The target is a bacterial toxin: MSSGKTRQYRLSPRALSDLDDIWRYTAETRSIEQADQYIDELVRMLATIAAMPTLARECSEFTPPVRIHLHEGRLIVYRIADDHVAILRLLGGRQDWVSILKSADL

The starting binder was a nanobody, numbered here sequentially along its chain: EVQLVESGGGLVQPGGSLTLSCAASGFTGDYLYQAWYRQAPGKKRELVAAITFDGRIFYMDSVKGRFTISRDNAKNSVYLQMNSLRAEDTAVYYCARRNVGPTATISWGQGTLVTVSS

Predicted starting complex, target first:
Amino acid sequence: MSSGKTRQYRLSPRALSDLDDIWRYTAETRSIEQADQYIDELVRMLATIAAMPTLARECSEFTPPVRIHLHEGRLIVYRIADDHVAILRLLGGRQDWVSILKSADL
Amino acid sequence: EVQLVESGGGLVQPGGSLTLSCAASGFTGDYLYQAWYRQAPGKKRELVAAITFDGRIFYMDSVKGRFTISRDNAKNSVYLQMNSLRAEDTAVYYCARRNVGPTATISWGQGTLVTVSS
């Protein structure tokens, strides 16, 4: 059933900004090497999500509905589009992510 | 085919200046940053300067105030202006692009040698 082409992911502008914030914060508080390693880890997880996009359930409590995958304290917010997986946000668990997602600031 | 091509390396005396250029071609996906790394003989490759997709800039401490990274999106090019060069700046300088698509996470150029010697 799932033997078709592997979908690619695409980052929204806000998801790109989230990654930039993550890299900069980690580089400033830990090291550039650790920042690069963490970005590599996150990018690998995005690829995994694109390959298995139904890993997380669809959360209908948001408009439009999104899927949320938790990876070591990072919430990866995405939706499945016709030809790709749209990565909408990469949020920290300490952020008010419920309010962020309800405000449609995606 | 994606490519990063560096140019502008060479031999320069201490206190001198060089401008490195990096031309990118063939890329279709998003990226997080474009950067210059360097590697001196027997040492690990280290980040020198980075410019993010939205224009934020980061420098390693030892080059702040001496090196300037810039970008020309119309030419798909990134530059490193290196002033007040020191012997410790001798290295092969690599252009890099941190991709965020499902392919390679960093694309590298082949490098350009900078030698600072009295």

All structures and effects on binding below were computed, not measured.

Round 1 tested Y31G/T52Y. The binder's Tyr31, in CDR1, only grazed target Leu16, while Thr52, in CDR2, rested against target Asp20. Grafting the pair onto the starting design was predicted to loosen its grip greatly. The variant could not be placed reliably on the toxin. Glycine may have slackened CDR1, or tyrosine may have crowded the space around Thr52.

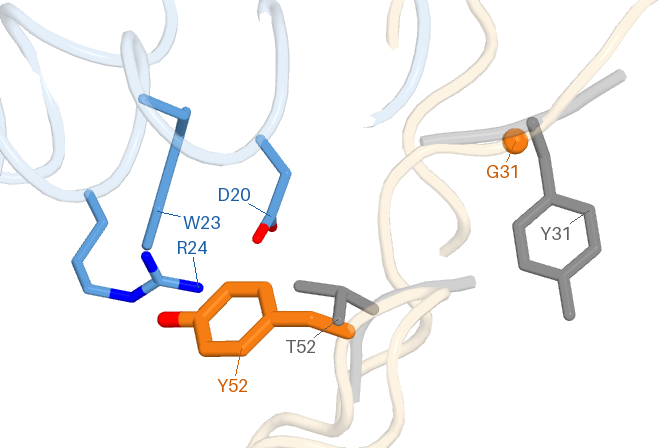
T52Y and Y31G with target Asp20, Trp23 and Arg24; old side chains are gray, new ones orange and target residues blue. Here and below, any dashes link polar atoms that lie close in one sampled model; a bond that most other predictions lack is treated as absent in the text.

Round 2 introduced R56Q/R98H. Arg56, in CDR2, formed salt bridges with target Asp20 and Asp21 and lay against the like-charged Arg24; Arg98, in CDR3, paired with target Asp36 and Asp40. With these substitutions, the binder was expected to bind far less tightly. No dependable binding geometry emerged. Glutamine is neutral and histidine mostly so, which suggests a loss of attraction to the acidic patches, though neither change was tested alone.

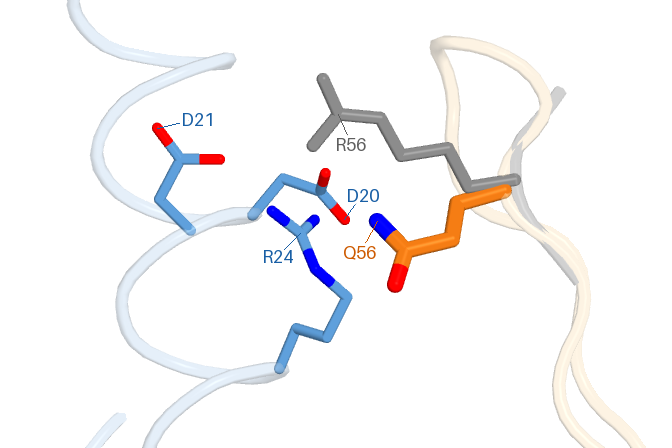
R56Q, overlaid on the earlier design's pose, with target Asp20, Asp21 and Arg24.

Round 3 made R98K, replacing the arginine that bridged target Asp36 and Asp40. Relative to the running best, predicted binding improved, and the substitution was carried forward. Lys98 kept the positive charge and the salt bridge to Asp40 only. Hydrogen bonds from binder Tyr37 to target Asp36, and from the binder's Gly101 backbone to target Tyr9, also disappeared, so the contacts do not explain the gain.

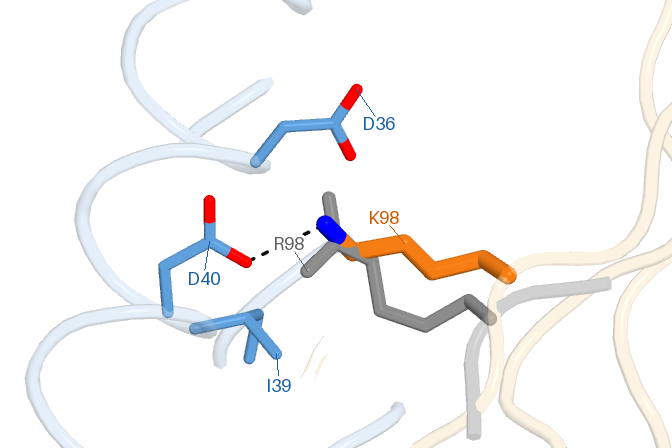
R98K with target Asp36, Ile39 and Asp40.

Round 4 combined L32F/T52Y. Leu32, in CDR1, nestled among target Leu19, Asp20, Trp23 and Ile39, and binder Thr52 now touched that same tryptophan. Modelled binding worsened sharply. The complex was too uncertain for new contacts to be read. Two added rings may have competed for room near Trp23; T52Y was also present in round 1, making it a suspect without proving it responsible.

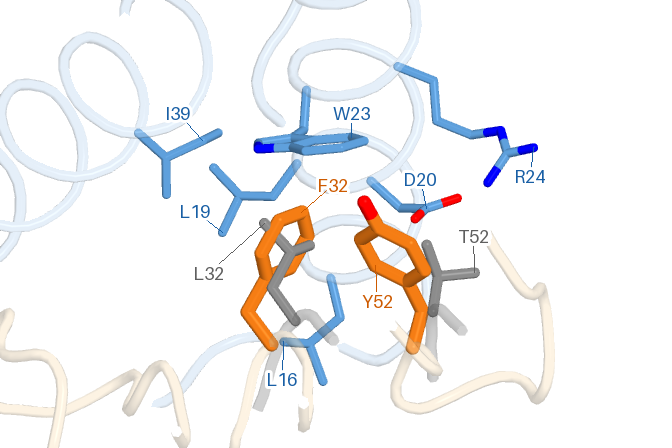
L32F and T52Y with target Leu16, Leu19, Asp20, Trp23, Arg24 and Ile39.

Round 5 examined D30S, at a CDR1 aspartate that lay against target Leu16. The predicted result was approximate parity with the running best, so Asp30 stayed. Ser30 merely brushed target Leu11. A carboxylate gains little from a leucine neighbor, which may be why its removal mattered so little.

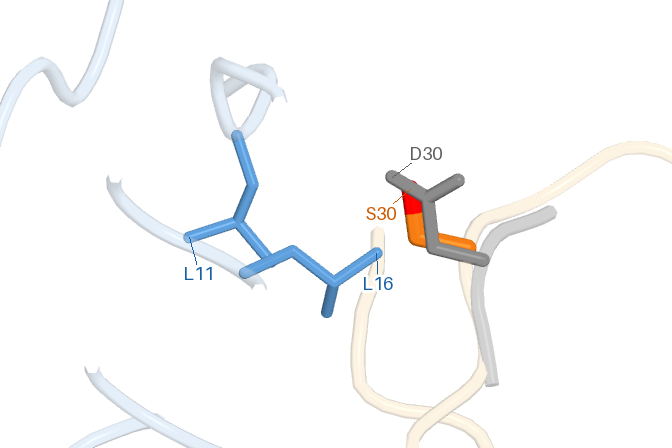
D30S with target Leu11 and Leu16.

Round 6 tried Y33W/P102M. Tyr33, in CDR1, pressed against target Trp23 and Asp36 and hydrogen-bonded to the latter; Pro102, in CDR3, touched target Gln8. The variant was predicted to engage the target less strongly than the running best did. Trp33 retained the Trp23 contact and the hydrogen bond but stopped packing against Asp36, while Met102 reached target Gln8, Tyr9 and Ala47. Binder Thr52 gained a hydrogen bond to target Asp20, and binder Arg56 lost its packing against target Arg24. The larger side chains may have fitted less comfortably despite methionine's wider reach.

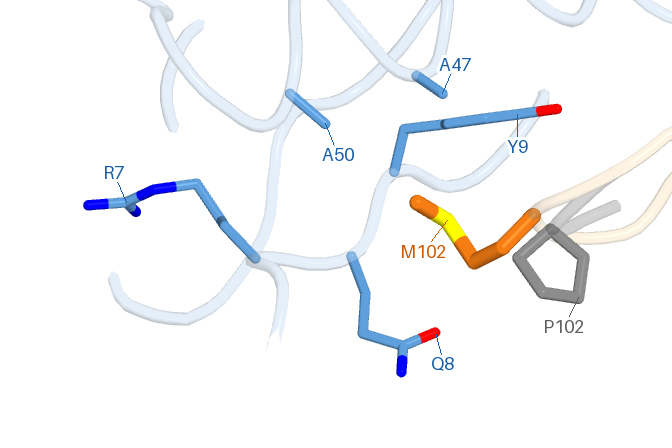
P102M with target Arg7, Gln8, Tyr9, Ala47 and Ala50.

Round 7 introduced Y33N/R56Y. Binder Tyr33 spanned target Trp23 and Asp36, and binder Arg56 paired with target Asp20 while leaning on Arg24. Grafting these substitutions onto the running best greatly loosened its modelled grip. Asn33 scarcely reached Trp23; Tyr56 lay against Arg24 and hydrogen-bonded to target Glu28. Elsewhere in CDR2, Asp54 gained hydrogen bonds to target Ser17 and Asp20, but Phe53 and Phe58 left target Asp20 and Trp23, respectively. Losing the ring at position 33 plausibly contributed, since asparagine is too short to span the same gap.

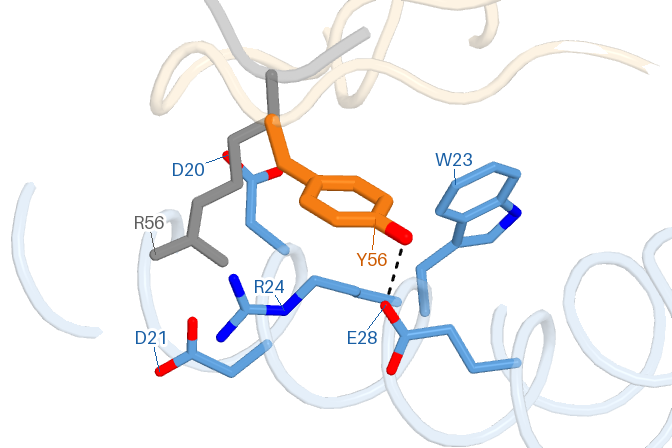
R56Y with target Asp20, Asp21, Trp23, Arg24 and Glu28.

Round 8 made L32K, at the leucine surrounded by target Leu19, Asp20, Trp23 and Ile39. With lysine there, the binder was expected to bind much less tightly. It found no convincing position on the toxin. Although Asp20 offered an opposite charge, burying lysine in a mostly hydrophobic site probably cost more than any pairing could repay.

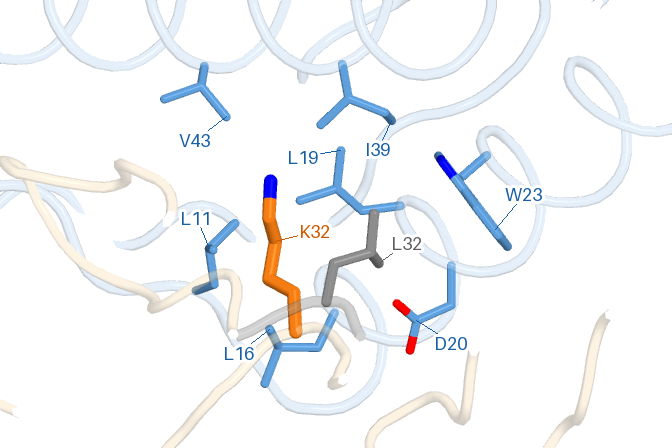
L32K amid target residues including Leu19, Asp20, Trp23 and Ile39.

Round 9 tested F53I, at a CDR2 ring resting on target Leu16 and Asp20. Relative to the running best, predicted binding was essentially unchanged, and Phe53 remained. Ile53 made only glancing contact with both residues, suggesting that close packing here contributed little.

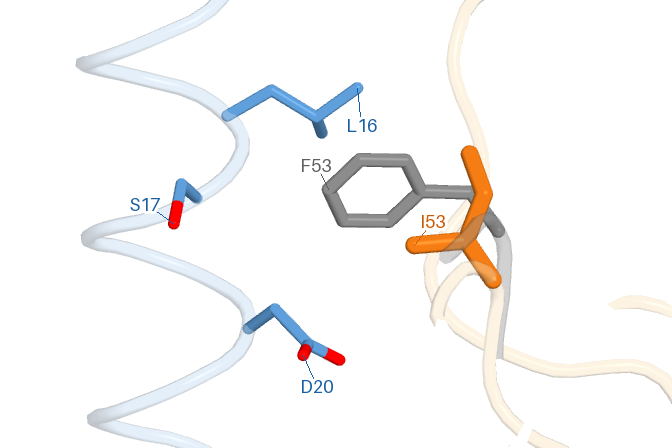
F53I with target Leu16, Ser17 and Asp20.

Round 10 combined D54G/P102G. Asp54, in CDR2, sat near the like-charged target Asp20, and binder Pro102 touched target Gln8. Computed binding improved, and both glycines joined the running best. Gly54 made a backbone hydrogen bond to Asp20, and Gly102 made one to target Tyr9. Binder Thr52 also hydrogen-bonded to Asp20, while binder Phe53 lost contact with it. Relief of charge repulsion and a freer CDR3 backbone are both plausible causes, but their shares cannot be separated.

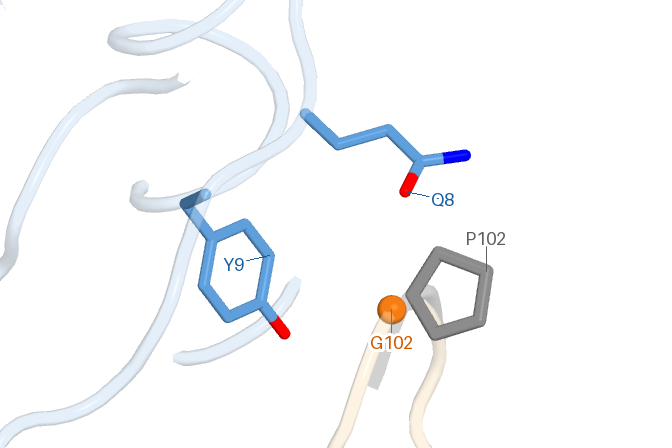
P102G with target Gln8 and Tyr9.

Round 11 examined Y33L, removing the tyrosine that packed against target Trp23 and Asp36 and hydrogen-bonded to the aspartate. The predicted result was a loss relative to the running best. Leu33 touched only Trp23, and neighboring Leu32 came away from target Asp20, Trp23 and Ile39. Binder Tyr37, Leu47 and Lys98 picked up contacts with Asp36, evidently without compensating. Tyrosine thus appeared both to supply a polar bond and to keep its neighbor seated.

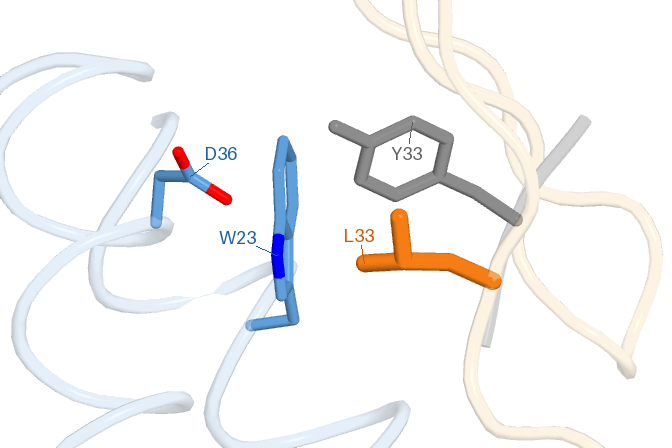
Y33L with target Trp23 and Asp36.

Round 12 tried F53Y/G54E. Binder Phe53 lay on target Leu16, and the backbone of binder Gly54 bonded to target Asp20. In the prediction, the variant engaged the target about as strongly as the running best did, and it was not kept. Tyr53 still met Leu16. Glu54 preserved the backbone bond, packed against target Ser17 and Asp20, and hydrogen-bonded to Ser17. Its charge, close to target Asp20 and Asp21, may have offset those additions.

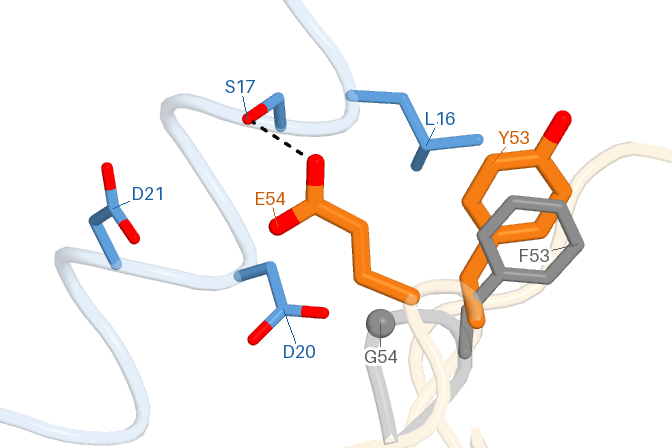
G54E and F53Y with target Leu16, Ser17, Asp20 and Asp21.

Round 13 isolated F53Y, at the ring touching target Leu16. Grafting it onto the running best left the predicted grip about the same, so Phe53 stayed. Tyr53 made the same contact, and its hydroxyl apparently added nothing. By inference, G54E had also been roughly neutral.

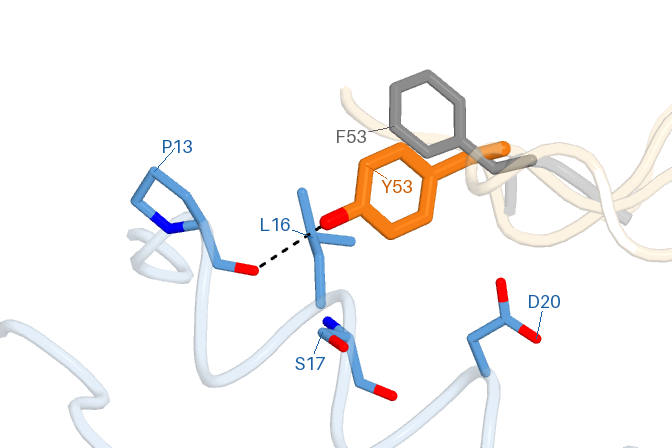
F53Y with target Pro13, Leu16, Ser17 and Asp20.

Round 14 introduced R56G/I57T in CDR2. Arg56 now formed a salt bridge with target Asp21 while lying against target Arg24; Ile57 had no lasting contact with the toxin. With this pair, the binder was expected to bind more tightly, and it became the running best. Gly56 only skimmed Arg24 and Thr57 found no steady partner, but binder Thr52 now packed against Arg24. Separating two positive charges may have outweighed the lost salt bridge, although an indirect contribution from I57T cannot be excluded.

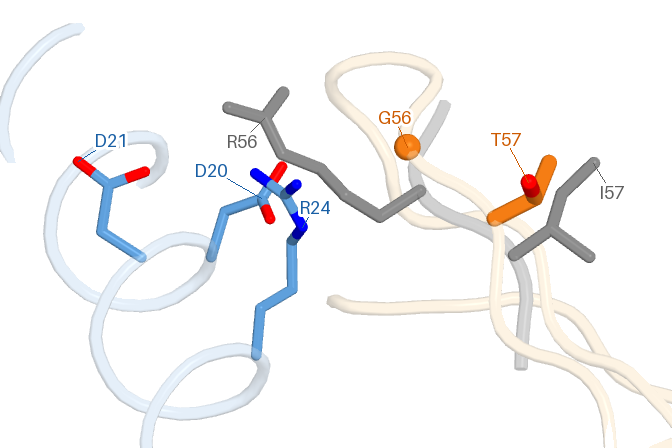
R56G and I57T with target Asp20, Asp21 and Arg24.

Round 15 tested D30I/T52W. Binder Asp30 touched target Leu16, while binder Thr52 fitted against target Asp20, Trp23 and Arg24 and hydrogen-bonded to Asp20. Relative to the running best, modelled binding deteriorated. Ile30 still met Leu16. Trp52 lacked the hydrogen bond and lay against target Leu19, Asp20 and Trp23, exactly the contacts that binder Leu32 lost. Binder Leu47 gained contact with Trp23, and binder Thr57 a backbone bond to Arg24. Tryptophan probably displaced a better-fitting leucine, though its effect was not isolated.

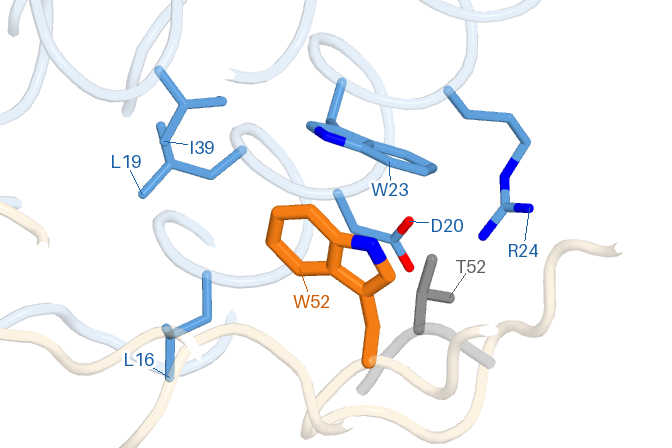
T52W with target Leu16, Leu19, Asp20, Trp23, Arg24 and Ile39.

Round 16 combined Y33H/F53L, changing the tyrosine on target Trp23 and Asp36 and the phenylalanine on target Leu16. Predicted binding worsened. His33 touched and hydrogen-bonded to Trp23 but no longer engaged Asp36. Leu53 met Leu16 and target Asp20, with a backbone bond to the latter. Binder Lys98 and Val100 gained packing on target Ile39 and Leu11, respectively, but binder Leu32 lost Trp23, and binder Thr52 lost its Asp20 bond and its contact with target Arg24. Because position 53 had tolerated other residues, histidine was the likelier cause.

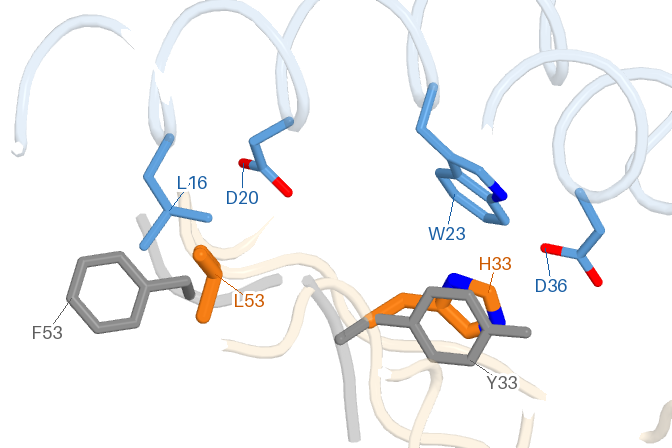
Y33H and F53L with target Leu16, Asp20, Trp23 and Asp36.

Round 17 examined Y31R/Y33W in CDR1, where Tyr31 grazed target Leu16 and Tyr33 held target Trp23 and Asp36. The computed result was a large loss relative to the running best. Arg31 and Trp33 reproduced the old contacts, hydrogen bond included, and binder Lys98 even added a salt bridge to Asp36. The contacts therefore leave this loss unexplained.

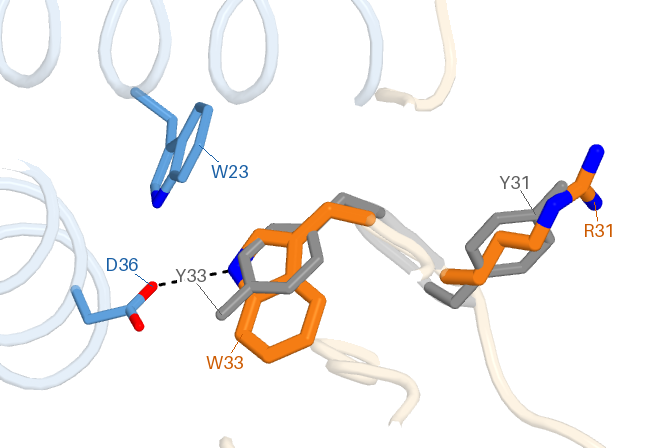
Y33W and Y31R with target Trp23 and Asp36.

The overall best design came from round 14 and carried D54G/R56G/I57T/R98K/P102G. It was predicted to bind far better than the start, with a confidently modelled interface.

Its sequence was: EVQLVESGGGLVQPGGSLTLSCAASGFTGDYLYQAWYRQAPGKKRELVAAITFGGGTFYMDSVKGRFTISRDNAKNSVYLQMNSLRAEDTAVYYCARKNVGGTATISWGQGTLVTVSS

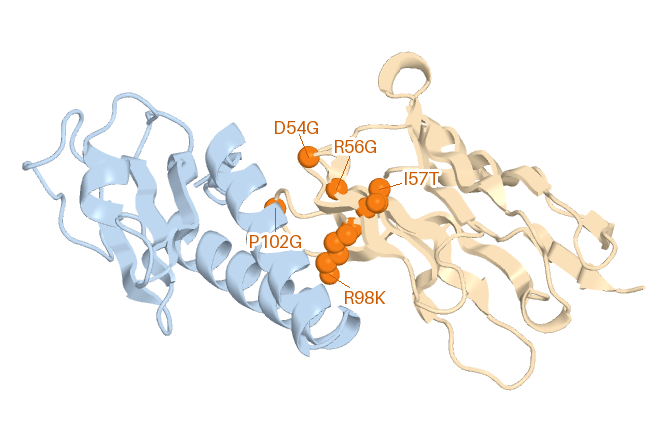
The whole final complex, with the target pale blue, the binder pale orange and side chains that differ from the start as orange spheres.

Against this toxin, the predictions favor a core built around target Trp23. Binder position 32 suits leucine, which also reaches target Leu19 and Ile39. Position 33 suits tyrosine, whose ring meets Trp23 while it hydrogen-bonds to target Asp36; every variant replacing it fared worse. Position 52 suits a small polar threonine beside target Asp20 and Arg24, and position 98 a lysine facing target Asp40. Glycines at 54, 56 and 102 were favored, though only within paired substitutions, and binder Val100 and Gly102 make backbone bonds to target Tyr9. Binder Leu47, Phe58 and Ala104 add packing but were never varied, while positions 30 and 53 appear tolerant.

The predictions argue against a charge at position 32, large aromatics at 52, and removing the positive charges at 56 and 98 together. They also suggest caution in replacing Tyr31, and in placing like charges beside target Asp20 or Arg24.